A protein surface that offers an exposed strand edge beside greasy side chains poses a double problem. The backbone's polar groups need hydrogen-bond partners to replace water, while the nonpolar patches need a cover of matching shape. Here that surface belongs to a FabA/FabZ beta-hydroxyacyl-(acyl-carrier-protein) dehydratase from Chromatiaceae, and the binder is a 65-residue miniprotein. All structures and binding effects below are computed from modelled interfaces, not measured.

The target sequence: MTRAIRFSVPADHPALAGHFPGTPMVPGSVILERILALCPTGSSHLDFIKFQHPLIPGREAEVEFGPARDGRALDFRCLQSGRSICAGRLTITP

The starting binder: MRIDIENGVAEIEIEEEKNSITSEVTITYDDGRVREVEIDLPNDPEYRKYAMDEAMKLIEVVIRQ

The binder's fourth strand pairs with the target's strand around Ile49 and Phe51. Its helix runs from the target's Phe20 loop across Gly28, Ser29, Leu32 and Glu33. Each candidate mutates the parent, the best binder so far.

Carrying Ile39Tyr/Lys57Asn/Gln65Val, the binder forms a predicted interaction weaker than the parent's. Tyr39 still rests on target Phe51, and Asn57, like the lysine, only grazes target Ser29. Val65 gives up glutamine's hydrogen bonds to the backbone of target Ser44 and Leu46, making a backbone bond to His45 instead. Losing that amide may matter, but binder Leu58 also slips off target Leu32.

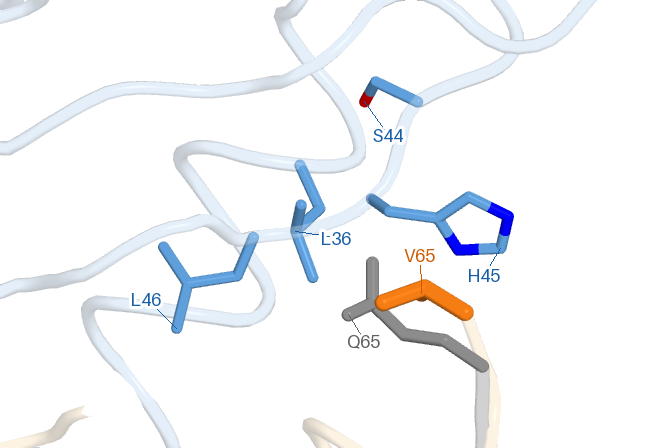
Gln65Val near target Leu36, Ser44, His45 and Leu46, with the old side chain gray, the new one orange and target residues blue. These views use one predicted model apiece and draw its polar contacts as dashes; the text goes by what most predictions agree on, which may be fewer bonds.

Introduced into the binder, Tyr50Phe leaves the computed affinity about the same. Either ring packs against target Phe20, so the hydroxyl seems dispensable. The parent stays.

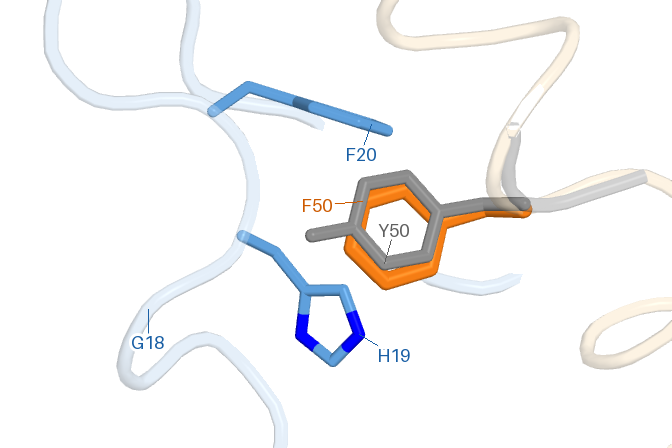
Tyr50Phe beside target Gly18, His19 and Phe20.

Per the model, Arg35Tyr/Asp40Ile/Glu54His probably lowers affinity sharply. In the parent, Arg35 hydrogen-bonds to the backbone of target Leu46, Asp40 pairs its backbone with target Phe51, and Glu54 lies on target Pro27 while bonding to the Gly28 backbone. The candidate has no reliable docked position, so there are no new contacts to explain the loss.

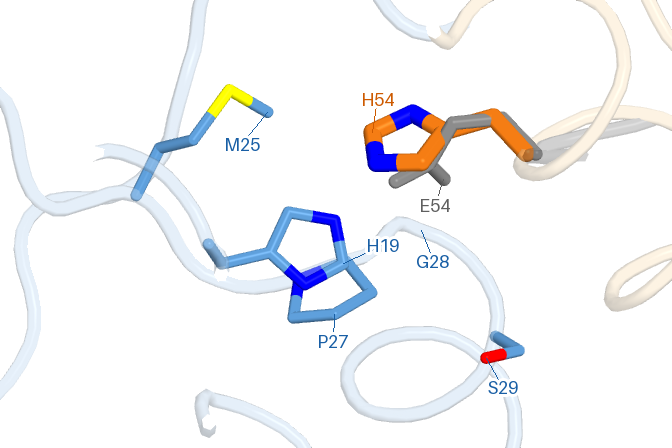
Glu54His with target His19, Met25, Pro27, Gly28 and Ser29.

With Arg35Lys/Asp40Asn/Leu58Val, the modelled interaction is stronger than the parent's. Lys35 packs on target Leu46, where arginine made a hydrogen bond. Asn40 keeps the backbone pairing with target Phe51 and adds another bond to that backbone, plausibly because an amide can donate where a carboxylate cannot. The smaller Val58 still covers target Gly28, Ser29 and Phe51 but leaves Leu32. No mutation can claim sole credit, and all three enter the new parent.

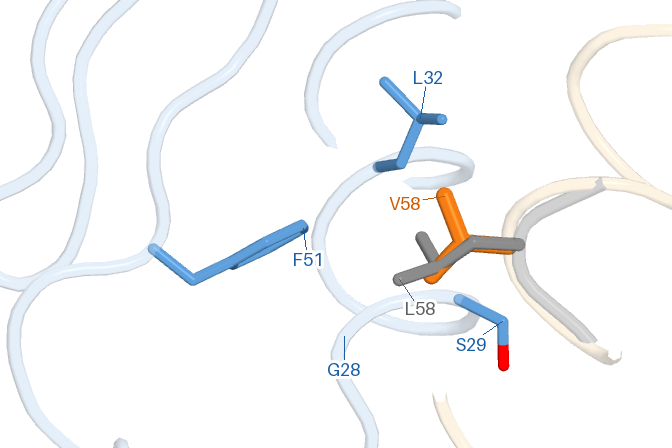
Leu58Val among target Gly28, Ser29, Leu32 and Phe51.

Glu36Asp/Val37Ser/Lys57Ser severely compromises the predicted affinity. Asp36 preserves the backbone bonds to target Asp47 and Ile49, but Ser37 is too small and polar to replace valine's packing on Ile49 and Phe51. Ser57 loses the bond that Lys57 makes to target His19 in this parent, and binder Val58 leaves target Gly28. Uncovering the greasy patch is a likely contributor.

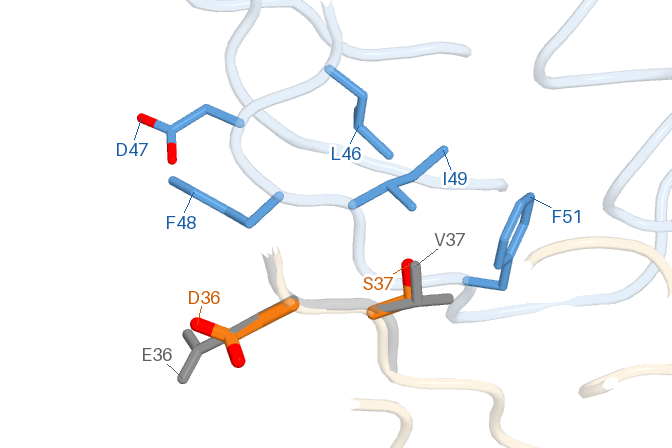
Glu36Asp/Val37Ser opposite target Leu46, Asp47, Ile49 and Phe51.

The model suggests that Glu36Val/Pro42Ala/Lys57Arg lowers affinity. Val36 loses the backbone pairing with target Asp47 and Ile49, which looks like part of a shift along the strand: binder Glu38 now pairs with Asp47, Ala42 pairs with target Phe51, and binder Val37 moves from target Ile49 and Phe51 to Leu46. Arg57 merely brushes target His19, without lysine's bond.

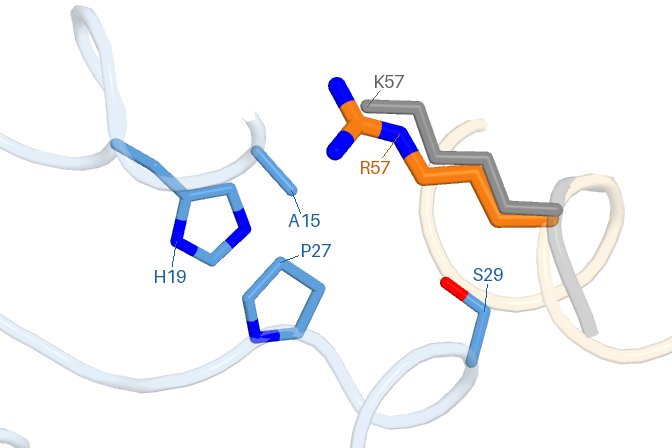
Lys57Arg near target Ala15, His19, Pro27 and Ser29.

Carrying Tyr47Phe, the binder is expected to match the parent. Both rings contact target Phe20 and Met25, suggesting another hydroxyl that contributes little. The tyrosine is kept.

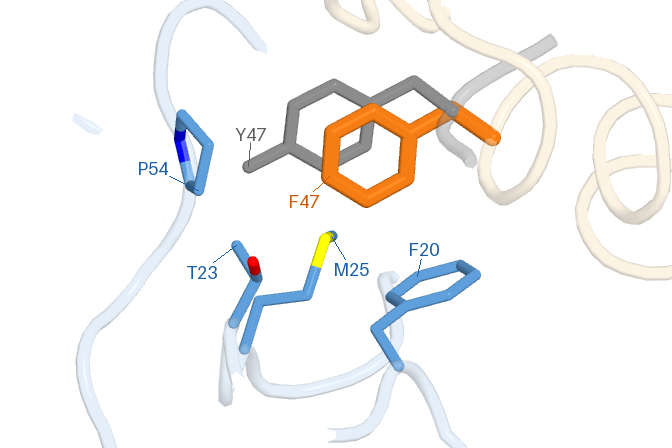
Tyr47Phe with target Phe20, Thr23, Met25 and Pro54.

Introduced alone, Glu36Lys gives a computed affinity that is conserved. The bonds to target Asp47 and Ile49 come from the backbone and survive the charge reversal. A lysine facing an aspartate might seem attractive, but no salt bridge appears, and the parent stands.

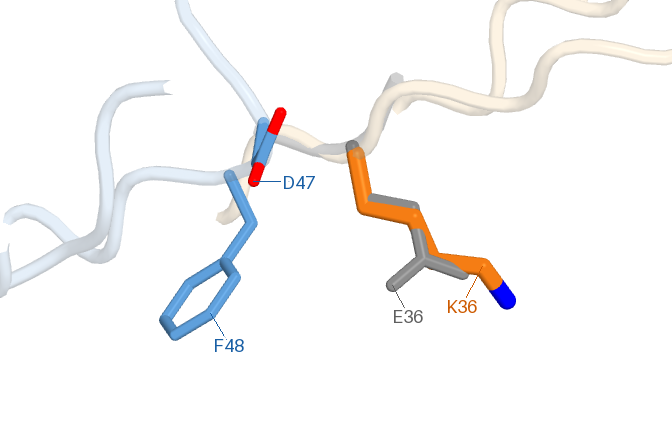
Glu36Lys beside target Asp47 and Phe48.

Per the model, Val37Met/Tyr47His/Val61Ser probably costs a great deal of affinity. Met37 touches target Leu46 and Ile49 but abandons Phe51, and His47 holds target Phe20 but loses Met25. Ser61 trades valine's packing on target Ser29, Leu32 and Glu33 for a hydrogen bond to Glu33. That bond apparently cannot repay the loss of nonpolar cover at several places.

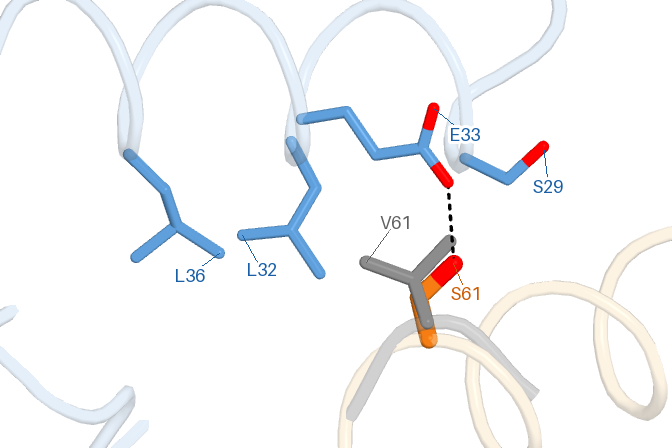
Val61Ser against target Ser29, Leu32, Glu33 and Leu36.

With Tyr50Leu/Lys57Leu/Val61Tyr, the predicted interaction is about as strong as the parent's. Leu50 loses target Phe20 and Leu57 loses the bond to target His19, while the larger Tyr61 extends its packing to target Leu36. Binder Tyr47 shifts from target Phe20 toward Thr23 and Pro54, and binder Gln65 releases target Leu36 and Ser44. Gains may offset losses here, and nothing is carried forward.

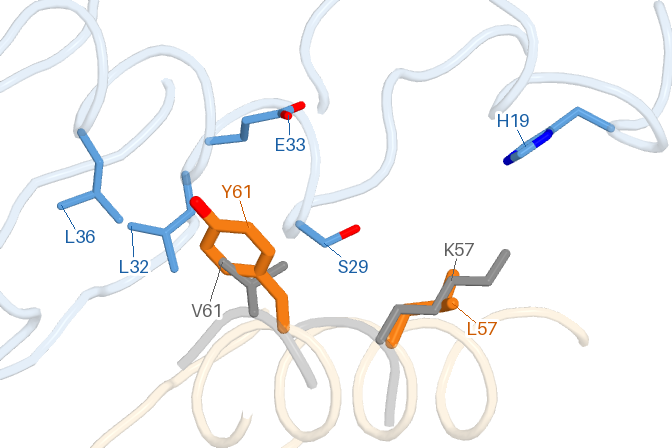
Val61Tyr and Lys57Leu with target His19, Ser29, Leu32, Glu33 and Leu36.

Lys35Arg/Glu54Leu/Val58Lys greatly reduces the computed affinity. The model cannot place this binder with confidence, so any reason is tentative. Arg35 was tolerated in the starting design, which casts more suspicion on the helix. Leu54 replaces a glutamate that only skims target Pro27 and Gly28 in this parent, and Lys58 would push a long, charged chain into valine's seat against target Gly28, Ser29 and Phe51.

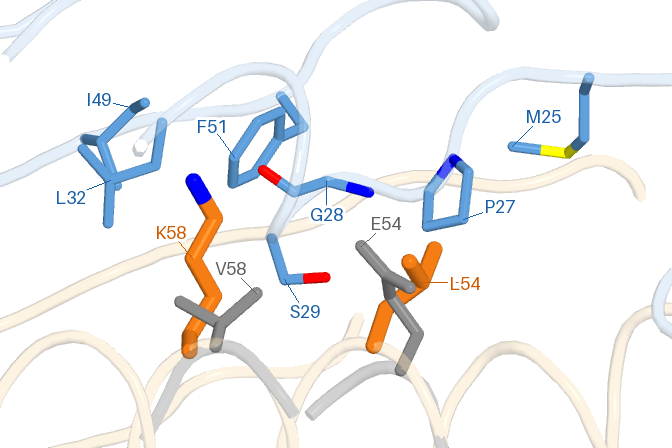
Val58Lys and Glu54Leu laid onto the parent's pose, near target Pro27, Gly28, Ser29, Leu32 and Phe51.

According to the model, Leu41Arg probably boosts affinity. Leucine scarcely reaches target Met25, whereas arginine packs against it. The longer, flexible chain may supply contact while leaving its charged tip in water. This single mutation earns the gain, and the candidate becomes the parent.

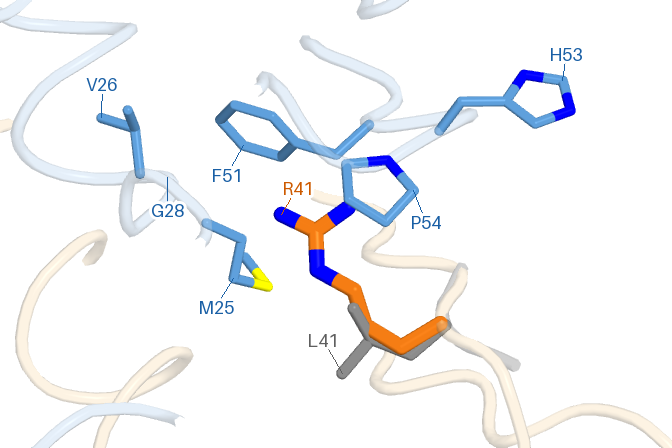
Leu41Arg near target Met25, Phe51, His53 and Pro54.

Carrying Glu36Lys on this new background, the binder is predicted to match its parent. The backbone bonds to target Asp47 and Ile49 again persist regardless of charge, and Glu36 stays.

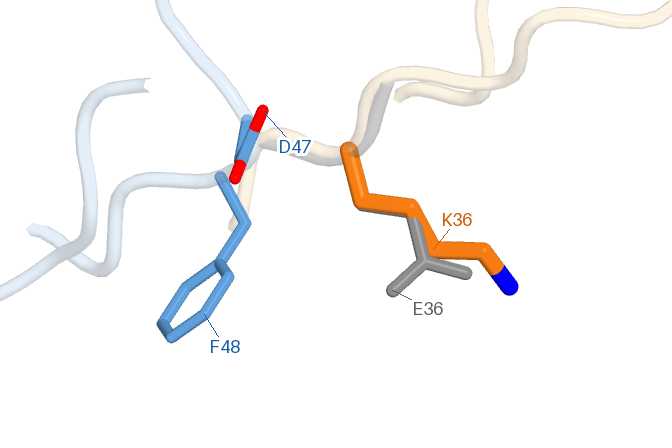
Glu36Lys next to target Asp47 and Phe48.

Introduced together, Glu36Lys/Val37Ile/Tyr47Phe conserves the modelled affinity. Lys36 keeps the strand pairing, and Ile37 holds target Ile49 but not Phe51. Phe47 spreads from target Phe20 onto Met25 and Pro54, while binder Arg41 moves from Met25 to Pro54. The contacts are redistributed with no evident profit, so the parent is unchanged.

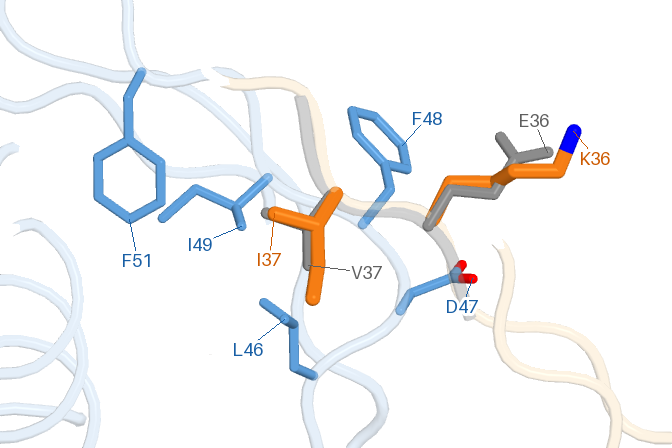
Glu36Lys/Val37Ile opposite target Leu46, Asp47, Ile49 and Phe51.

Per the model, Arg41Trp probably lowers affinity. Tryptophan touches more of the target, adding Phe51, His53 and Pro54 to Met25. Binder Glu54 also settles on target Pro27, but binder Val58 loses Phe51. The rigid indole may disturb the helix's seating, a reminder that more contact need not mean a better fit.

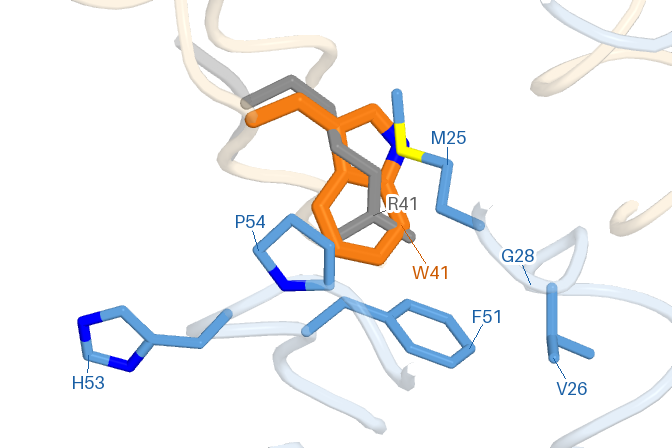
Arg41Trp among target Met25, Phe51, His53 and Pro54.

With Glu36His/Val37Ile/Tyr47Phe, the expected interaction equals the parent's, and the parent remains. Histidine keeps the backbone bonds to target Asp47 and Ile49, just as glutamate and lysine do. Ile37 again leaves target Phe51, Phe47 adds target Met25 and Pro54, and binder Arg41 swaps Met25 for Pro54.

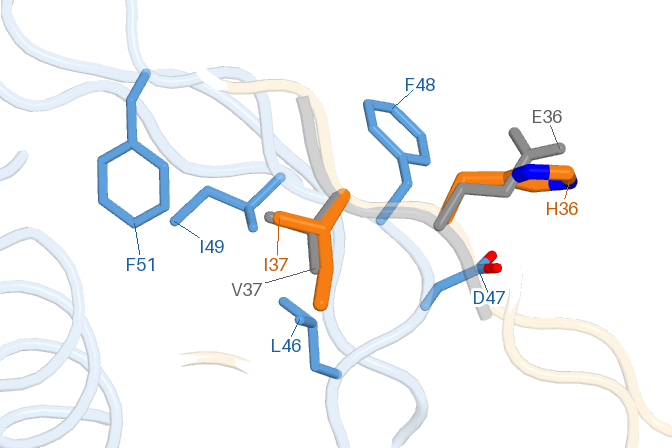
Glu36His/Val37Ile facing target Leu46, Asp47, Ile49 and Phe51.

Arg41Leu/Glu46Ala/Tyr47Glu compromises the predicted affinity. Ala46 nearly loses touch with target Phe20, and Glu47 meets that ring with an acidic chain in place of an aromatic one. New contacts from binder Glu54 to target His19 and Pro27 do not rescue it. Leu41 reverses an earlier gain, yet here it does pack on target Met25, so that contact alone cannot explain arginine's advantage.

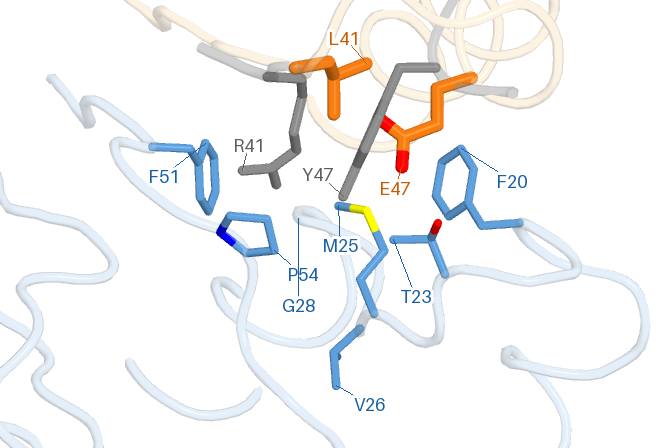
Arg41Leu and Tyr47Glu near target Phe20, Met25, Phe51 and Pro54.

The model indicates that Val37Ile probably does not alter affinity. Isoleucine keeps target Ile49 and drops Phe51, so a branched, nonpolar side chain seems adequate without that second contact. Valine is retained.

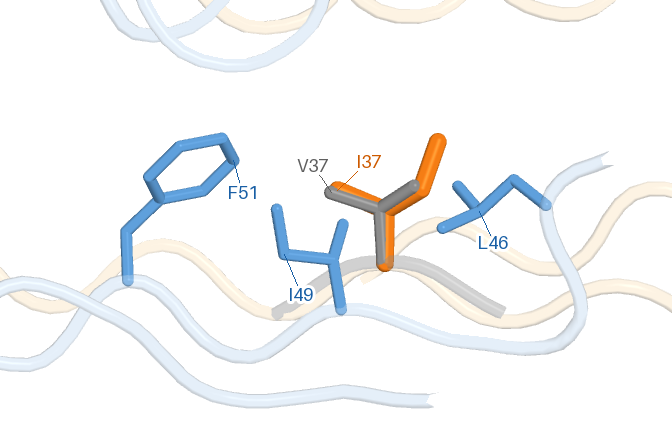
Val37Ile with target Leu46, Ile49 and Phe51.

The best design overall carries Arg35Lys/Asp40Asn/Leu41Arg/Leu58Val. Its modelled interface is confident, and it is predicted to bind far better than the starting design.

Its sequence: MRIDIENGVAEIEIEEEKNSITSEVTITYDDGRVKEVEINRPNDPEYRKYAMDEAMKVIEVVIRQ

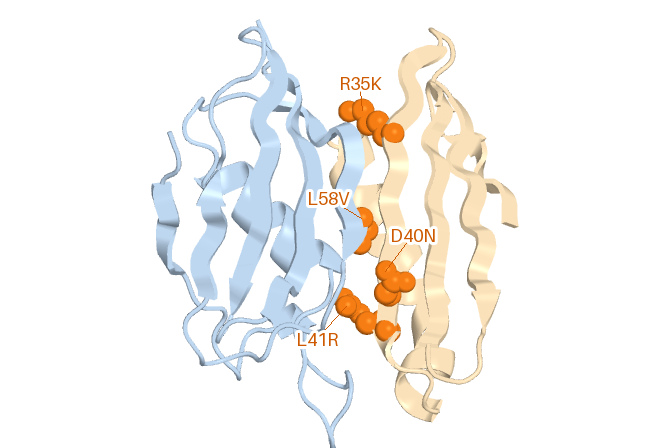
The final complex, with the target pale blue, the binder pale orange and side chains that differ from the start as orange spheres.

For this target, the predictions favor a strand held in register, with binder positions 36, 38 and 40 pairing with the backbone of target Asp47, Ile49 and Phe51. Position 36 accepts glutamate, lysine or histidine. Between those bonds, valine or isoleucine at 37 and Ile39 cover the target's Ile49 and Phe51 patch. Arginine is preferred to leucine or tryptophan at 41, while Lys35 and Asn40 are supported only as a set with Val58.

Along the binder's helix, the favored designs surround target Phe20 with Glu46 and with tyrosine or phenylalanine at 47 and 50. They keep Glu54 by target Gly28 and compact nonpolar residues at 58 and 61, although Tyr61 is tolerated in one combination. Binder Arg64 forms a salt bridge with target Glu33, and Gln65 bonds to the backbone of target Ser44 and Leu46, though neither is tested alone.

The clearest thing to avoid is tryptophan at 41. Combined mutations also caution against serine at 37 or 61, lysine at 58, histidine or glutamate at 47, replacing Glu54, and anything that slides the strand out of register.